The starting design was a 65-residue minibinder modelled against 2-hydroxychromene-2-carboxylate isomerase from Pseudomonadota, which it met with its first and fourth helices and both chain ends. Nothing here came from a binding experiment: structures and outcomes alike were computed.

Target sequence: MNEPVIDWYFDFISPFAYLQWHRLRHEAPQLALNPKPVLFAGLLSHWDNKGPAEITPKRSWTYAHCLWLARRYDIPMQLPAAHPFNPLPLLRLSLALGATDDVVDRLFNYVWRDGRLPSDESAWQDLLDELLVEAADINADTVKQMLHRNCEQAIEAGVFGVPTAVVGGELFWGVDATDMLLAYLADDPFFRSEAYALAHQLPAAVHRK

Starting binder sequence: SVKGASIFLIFMILEKIDKDDTFAKENGITKEGIEKILEAVKNDEIPDEELKKLHKALFDFVLLN

Predicted structure:
Amino acid sequence: MNEPVIDWYFDFISPFAYLQWHRLRHEAPQLALNPKPVLFAGLLSHWDNKGPAEITPKRSWTYAHCLWLARRYDIPMQLPAAHPFNPLPLLRLSLALGATDDVVDRLFNYVWRDGRLPSDESAWQDLLDELLVEAADINADTVKQMLHRNCEQAIEAGVFGVPTAVVGGELFWGVDATDMLLAYLADDPFFRSEAYALAHQLPAAVHRK
Amino acid sequence: SVKGASIFLIFMILEKIDKDDTFAKENGITKEGIEKILEAVKNDEIPDEELKKLHKALFDFVLLN
């Protein structure tokens, strides 16, 4: 019996991706996610989305909400010293090591459990030493090409935010969609319903003009 | 937004220029040139269609360099 392929698009800049990662590992450890690091800033502009940092009260509320959710799900969480931050070193490091579950887990925890950033130079070097990686490996052209390709694939699949699970041609966006994703994977009849089909067909009644 | 994303990508480039003394030269750019682009974006001096093209160029540059 074959398990479905679940492409899980994420950026380490996202606290929601950190939360969904830990939720899925705890609530559905049998799922074989295919982690797909992407640069979220590229997705934002393609779909003309605003990130939460672009709206000041939404930004502050978002961090508080993430800490509340972490408490609710018993996920250790410590905010880094600054957000947004440059996620590129983390994204490239993950791909240099094959974006395995253990690597992705360690890098998420570096930021969102331990409150560290790549700009924390001694902590960053300690992490590279722990993972047995040199800075040159992270900056290899093949690693850069893999990240660029992941971003292209995400856009082609219609991914407009992170985290997003893509499975069976369906998209499940955000930590709020975790229960919906699990229901889909359990073959919930909702996904064959006329109500679900209607959601895909619903026209906009309000026209901007 | 395309503007916000472009500004973020430009800051990532400026950070790299500051940390790597050879990065700007190796890529045929200057810190001053990148700072001029940043100000033009911040001040809405770039028309929407040109801003989208700029963003694509910034995105590709950041990911591949």
């Amino acid at each position: 019996m074959n398990e479905p392929v679940i492409d899980w698009y994420f950026d380490f800049i996202s606290p929601f991706a950190y939360l969904q990662w830990h939720r899925l590992r705890h609530e559905a450890p049998q799922l074989a996610l295919n982690p797909k690091p992407v640069l979220f800033a590229g997705l934002l502009s393609h779909w003309d989305n605003k990130g939460p940092a672009e709206i000041t009260p939404k930004r502050s509320w978002t961090y508080a909400h993430c800490l509340w959710l972490a408490r609710r799900y018993d996920i250790p969480m410590q905010l880094p010293a600054a957000h947004p931050f440059n996620p590129l070193p983390l994204l490239r490091l993950s791909l240099a090591l094959g974006a395995t579950d253990d690597v992705v887990d360690r890098l998420f925890n570096y930021v969102w459990r331990d409150g560290r950033l790549p700009s924390d130079e001694s902590a960053w070097q300690d992490l590279l030493d722990e993972l047995l990686v040199e800075a040159a490996d992270i900056n290899a052209d093949t690693v850069k090409q893999m990240l660029h390709r992941n971003c292209e694939q995400a856009i082609e699949a219609g991914v407009f935010g992170v985290p997003t699970a893509v499975v069976g041609g369906e998209l499940f966006w955000g930590v709020d969609a975790t229960d919906m994703l699990l229901a889909y994977l359990a073959d919930d009849p909702f996904f064959r319903s006329e109500a679900y089909a209607l959601a895909h067909q619903l026209p906009a009644a309000v026209h901007r003009k | 937004s395309v503007k916000g994303a472009s500004i973020f990508l430009i800051f990532m480039i400026l950070e790299k220029i500051d940390k790597d003394d050879t990065f700007a030269k190796e890529n045929g750019i200057t810190k001053e040139g990148i700072e001029k682009i940043l100000e033009a974006v911040k001040n809405d001096e770039i028309p929407d269609e040109e801003l989208k093209k700029l963003h694509k160029a910034l995105f590709d540059f950041v990911l591949l360099n």

At the binder's N-terminus, Ser1 hydrogen-bonded to target Asn49 and Glu54, and Val2 rested on target Ser45. In the first helix, Phe8 lay among target Ile13, Ala41, Pro84, Phe85 and Pro87, Met12 covered target Asn86 and Leu88, and Glu15 hydrogen-bonded to that same asparagine. In the fourth helix, His55 hydrogen-bonded to target Ser45 and Asp60 to target His148, while Phe59, Leu63 and Leu64 spread over target Leu39, Gly42, Gln145, Leu147, His148 and Cys151. The backbone of the binder's last residues bonded to target Arg92 and Lys144. Each mutant was made from, and compared with, the best design so far, called the parent sequence.

Applied to the starting binder, E15L with L64I was predicted to be highly detrimental to binding. Leucine at position 15 could not replace the glutamate's hydrogen bond to target Asn86 and made no steady contact. Ile64 gave up the leucine's packing against target Gln145 and His148, instead forming a backbone hydrogen bond to target Lys144. Binder Val62 gained contact with target Leu88, but either loss may have outweighed these additions.

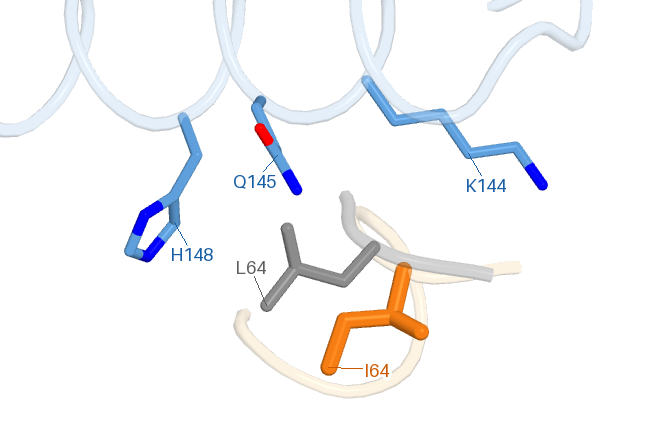
The L64I edit beside target Lys144, Gln145 and His148, with the old side chain in gray, the new one in orange and target residues in blue. Throughout, dashed lines are the polar contacts of just the one model drawn; the discussion ignores those that don't recur across predictions.

F59L weakened predicted binding. In the fourth helix, the phenylalanine had spanned target Leu39, Gly42 and Cys151, whereas leucine reached only the glycine. Binder Val2 also lost target Ser45, and binder Phe8 lost target Ile13. A glycine leaves room on a helix surface, and a broad ring probably covered that space better than a shorter, branched side chain.

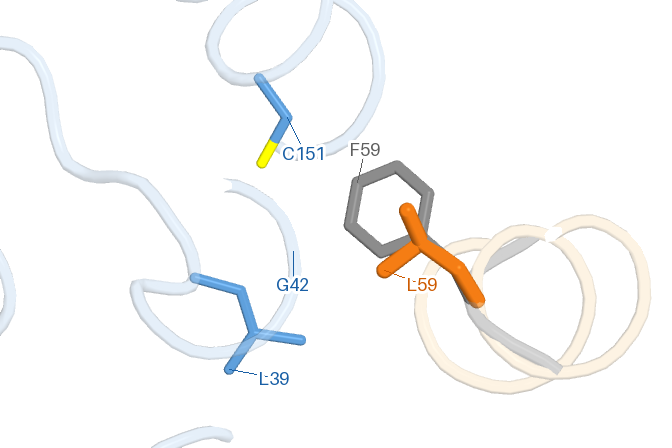
The F59L edit with target Leu39, Gly42 and Cys151.

The mutant combining G4E and M12I looked like an improvement in the predictions. Gly4 had only grazed target Glu54, and Glu4 made no steady contact. Ile12 stayed against target Asn86 but lost the methionine's reach to target Leu88. The gains lay elsewhere: binder Leu9 met target Ala41, and binder His55 lay against target Gly42 and hydrogen-bonded to the Ala41 backbone. This suggested a small reseating of the binder, attributable to neither edit alone. Both edits entered the parent sequence.

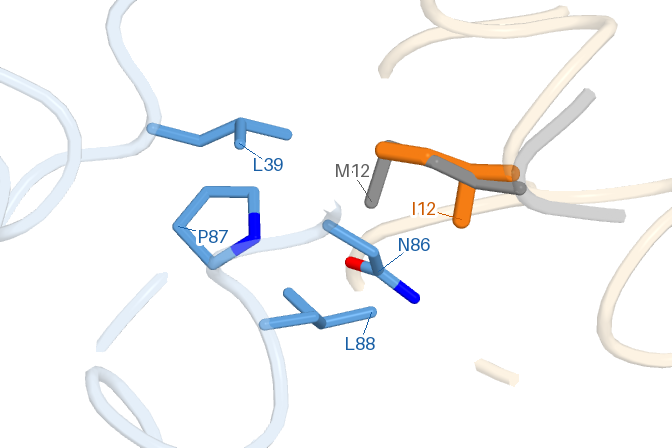
The M12I edit with target Leu39, Asn86, Pro87 and Leu88.

Swapped into this parent sequence, A5G impaired modelled binding. The alanine's methyl group, in the first helix, had fitted against target Ala41 and Leu44. Glycine merely brushed target Ser45, and binder Leu9 also lost its contact with target Ala41. The edit probably cost both a small hydrophobic contact and some helix stability.

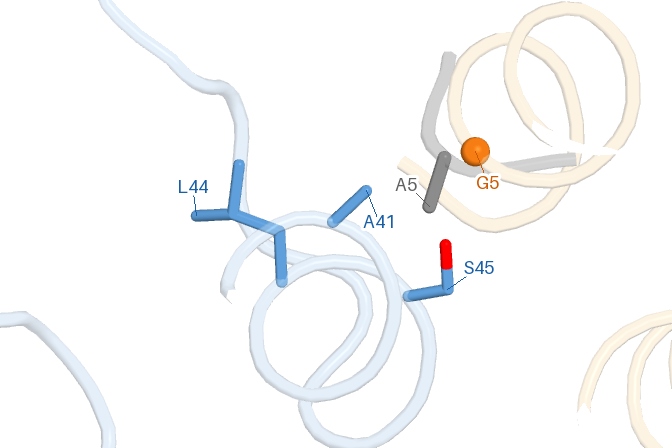
The A5G edit with target Ala41, Leu44 and Ser45.

Applied together, A5W and L63T were predicted to be detrimental to binding. Trp5 retained target Ala41 and Leu44 and extended to target Phe40. Thr63, in the fourth helix, kept target Leu39, Leu147 and His148 and the backbone bond to target Arg92, but no longer reached target Cys151. The indole may have crowded its site, or the smaller, more polar threonine may have suited a largely hydrophobic surface poorly.

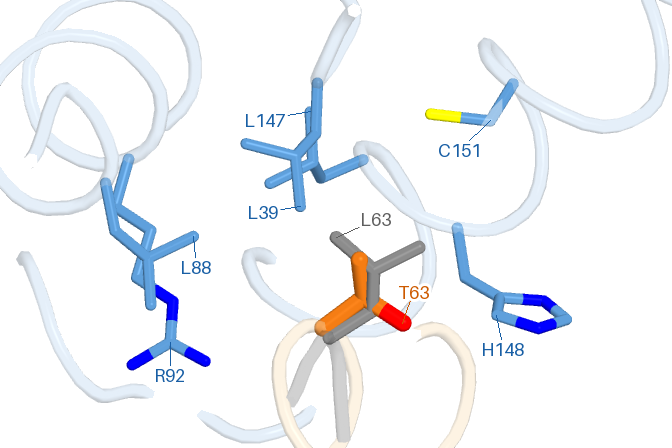
The L63T edit with target Leu39, Leu88, Arg92, Leu147, His148 and Cys151.

F8L had essentially no effect on predicted binding. Leucine retained target Ala41 but gave up the ring's contacts with target Ile13, Pro84, Phe85 and Pro87, and binder Asp60 and Leu64 both lost target His148. Meanwhile binder Phe11 met target Asn86, and binder Lys52 met target Ser45. These new contacts may have compensated, though they did not clearly explain why so much lost packing cost so little. The parent sequence kept Phe8.

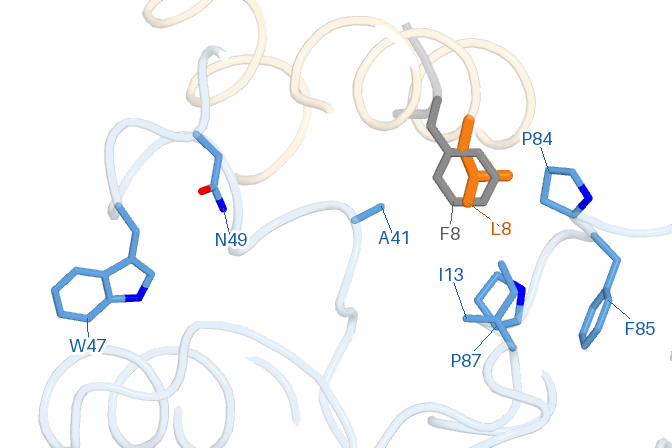
The F8L edit amid target residues including Ile13, Ala41, Pro84, Phe85 and Pro87.

The mutant carrying E4A and F8E looked like a large step backward in the predictions. Ala4 settled against target Glu54, where the glutamate had made no steady contact. Glu8 only skimmed target Ile13, Ala41 and Pro84 and lost target Phe85 and Pro87 altogether. A carboxylate is costly to strip of water in nonpolar surroundings, making F8E the likelier cause, although it was not tested alone.

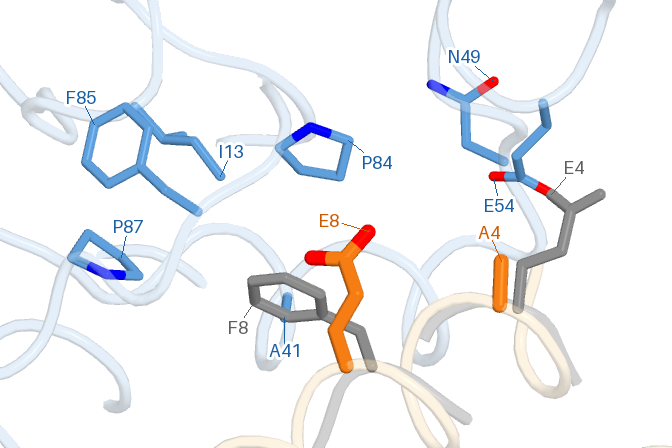
The F8E and E4A edits with target residues including Ile13, Ala41, Glu54, Pro84, Phe85 and Pro87.

Introduced into the parent sequence, E15S impaired computed binding. The hydrogen bond to target Asn86 disappeared, and serine found no steady partner. Together with the earlier leucine, this suggested that position 15 needed both polarity and enough length to reach the target's loop.

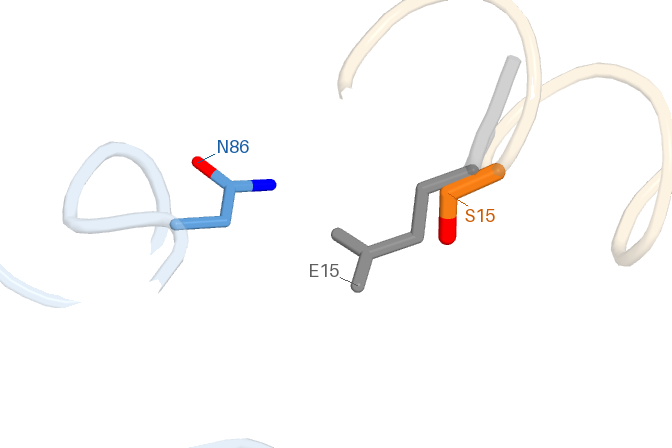
The E15S edit near target Asn86.

Applied to this binder, I12V with L64P was predicted to be highly detrimental to binding. Ile12 had contacted target Asn86 and Leu64 target His148, but the mutant could not be placed on the target with confidence, so its contacts could not be read. Valine shortens the side chain, and proline lacks the amide hydrogen that a helix uses. Distortion of the end of the fourth helix was therefore plausible but unproven.

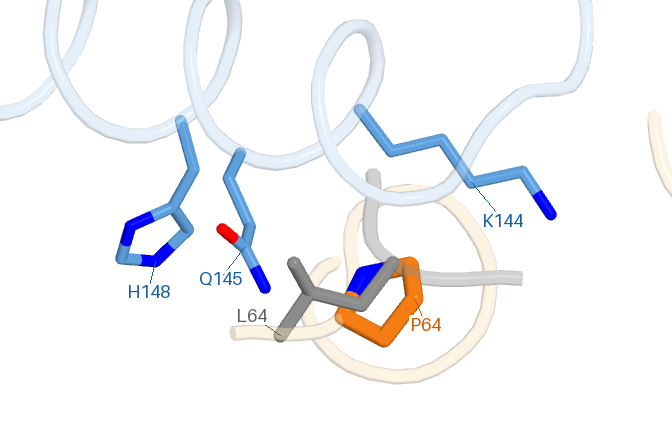
The L64P edit with target Lys144, Gln145 and His148.

F59Y with L64M weakened predicted binding. Tyr59 contacted target Gly42 and Cys151 just as the phenylalanine had, with no hydrogen bond seen for its added hydroxyl. Met64 traded the leucine's steady contact with target His148 for glancing ones with target Arg92, Lys144, Gln145 and His148. An unpaired hydroxyl or a more flexible side chain could each have been responsible.

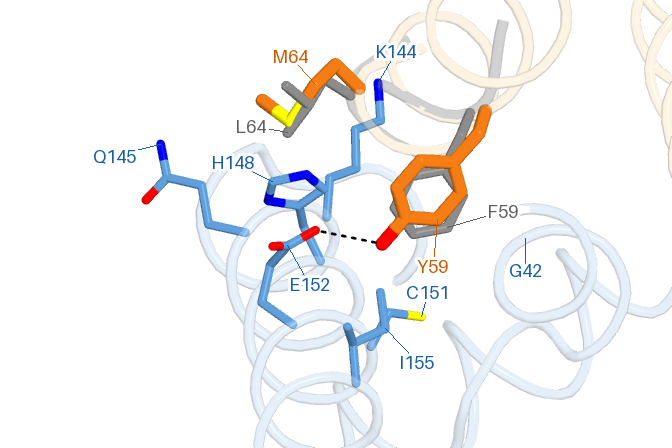
The F59Y and L64M edits with target residues including Gly42, Lys144, Gln145, His148 and Cys151.

The mutant pairing E4N with H55N looked like an improvement in the predictions. Asn4 lay against target Glu54 and hydrogen-bonded to it, replacing a like-charged side chain with a neutral donor. Asn55 exchanged the histidine's contacts with target Ala41 and Gly42 for a hydrogen bond to target Ser45. Binder Val2 gained packing and a backbone bond with target Asp48, and binder Ala5 met target Ser45, while binder Leu9 lost target Ala41 and binder Leu63 lost target Cys151. A better polar fit around target Ser45 may have helped, but the edits were not separated. Both entered the parent sequence.

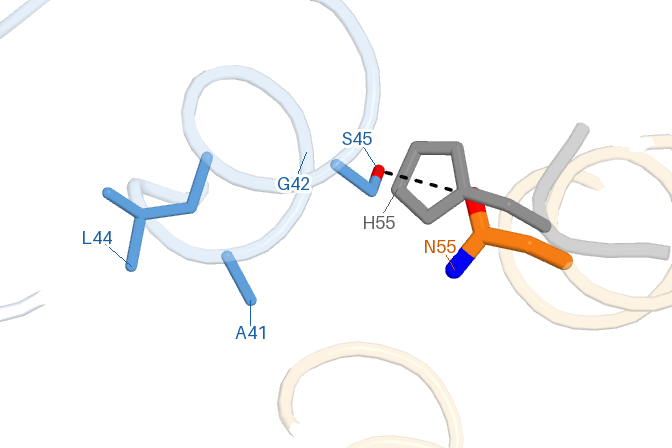
The H55N edit with target Ala41, Gly42, Leu44 and Ser45.

Swapped into the updated parent sequence, F8L severely impaired predicted binding. Leucine again kept only target Ala41, losing target Ile13, Phe85 and Pro87. Binder Leu63 regained target Cys151, but the earlier new contacts from binder Phe11 and Lys52 did not appear. The cost of removing the ring evidently depended on the surrounding sequence, perhaps on whether the binder could find substitute contacts.

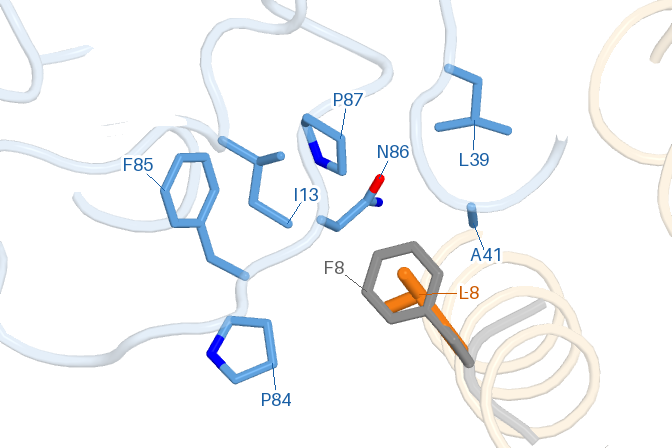
The F8L edit with target residues including Ile13, Ala41, Phe85 and Pro87.

Applied alone, L63F was predicted to be highly detrimental to binding. The ring kept target Leu39, Leu147 and His148 and added target Cys151, but the backbone hydrogen bond to target Arg92 was lost. So were the contacts of binder Val2 with target Asp48, binder Phe59 with target Leu39 and binder Leu64 with target Gln145. The bulkier side chain probably displaced its neighbours, so that reaching more of the target locally gave a poorer fit overall.

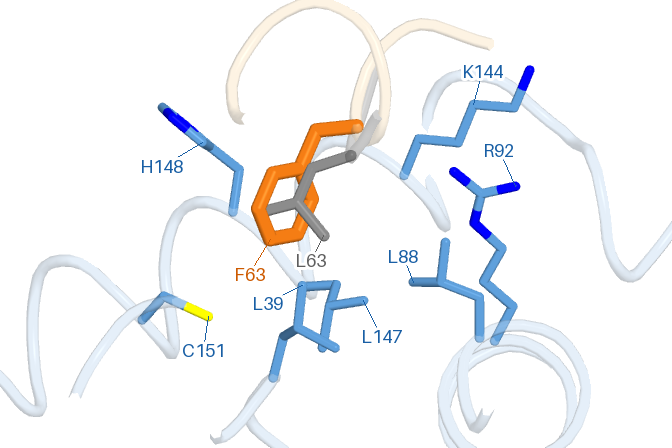
The L63F edit with target residues including Leu39, Arg92, Leu147, His148 and Cys151.

N4G improved predicted binding. It removed the asparagine's hydrogen bond and packing with target Glu54, leaving only a faint contact, so the contacts did not explain the gain. One possibility was that glycine eased the fit of the neighbouring N-terminus. The edit restored the starting residue and entered the parent sequence.

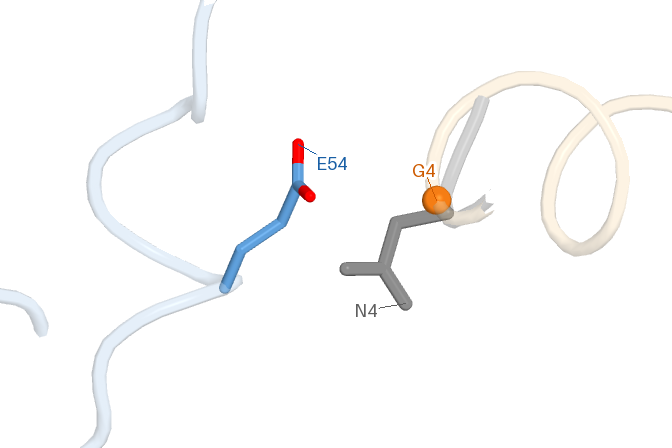
The N4G edit near target Glu54.

The mutant combining F8L and E15L looked like a large step backward in the predictions. Leu8 once more held only target Ala41, and Leu15 just grazed target Asn86 without the hydrogen bond. Binder Ala5 lost target Ala41 and binder Phe59 lost target Leu39, although binder Leu63 gained target Cys151. The result agreed with earlier losses at both positions but could not be divided between them.

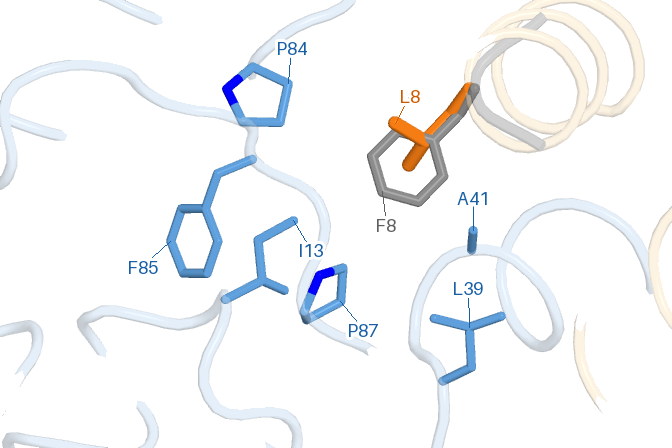
The F8L edit with target residues including Ile13, Ala41, Pro84, Phe85 and Pro87.

Introduced into the parent sequence, S1V with V2N impaired modelled binding. Val1 lost the serine's hydrogen bonds to target Asn49 and Glu54 and only brushed target Asp48. Asn2 took over bonds to both lost partners and lay against target Asp48, Asn49 and Lys50, but left target Ser45. Along the first helix, binder Ala5 shifted from target Ala41 to Leu44, and binder Phe8 from target Ile13 to Pro84. Binder Phe59 lost target Leu39, while binder Leu63 gained target Cys151. Rebuilding the polar network one residue along may have pulled the helices from their better seating.

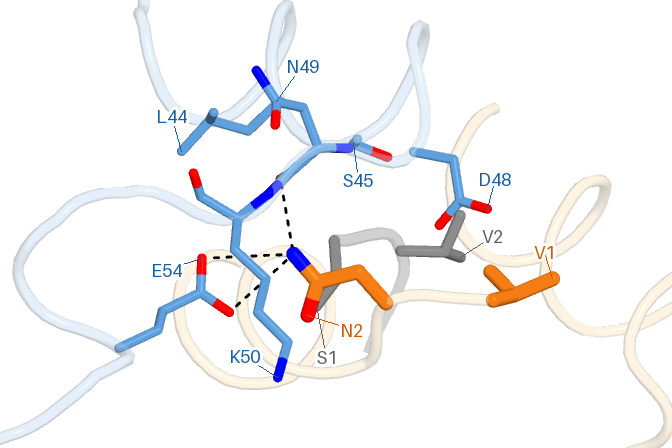
The V2N and S1V edits with target residues including Ser45, Asp48, Asn49, Lys50 and Glu54.

The best design overall was the N4G mutant, which differed from the start only by M12I and H55N. It was predicted to bind far better than the starting design, and its interface was modelled with confidence.

Final binder sequence: SVKGASIFLIFIILEKIDKDDTFAKENGITKEGIEKILEAVKNDEIPDEELKKLNKALFDFVLLN

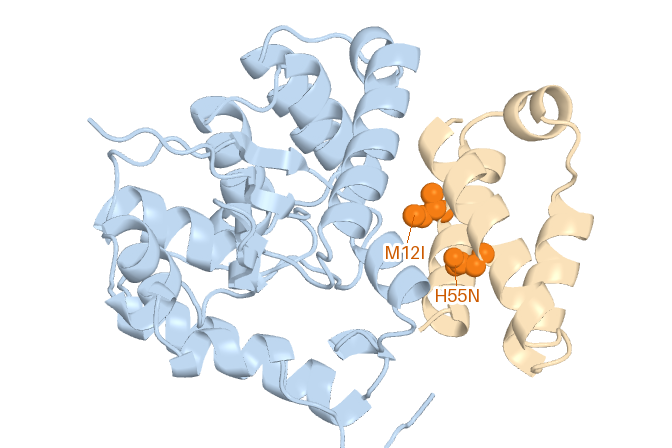
The whole final complex, with the target in pale blue, the binder in pale orange and the side chains that differ from the start as orange spheres.

For this target, the predictions favored hydrophobic side chains matched in size to their sites. These were Phe8 among target Ile13, Ala41, Phe85 and Pro87, Phe59 across target Leu39, Gly42 and Cys151, Leu63 against target Leu39, Leu147 and His148, and a small Ala5 against target Ala41. Around them, they favored a long polar Glu15 reaching target Asn86, and glycine over asparagine at position 4. Support for binder Ser1, Val2, Ile12, Asn55 and Leu64 came only from paired edits. The best model also retained the bond from binder Asp60 to target His148 and the C-terminal backbone bonds to target Arg92 and Lys144. The predictions argued against glycine at position 5, a short or nonpolar residue at 15, leucine at 59, phenylalanine at 63 and, in most backgrounds, leucine at 8. Less certainly, they argued against a charge at 8 and proline at 64. An added hydrogen bond or contact did not by itself signal better predicted binding.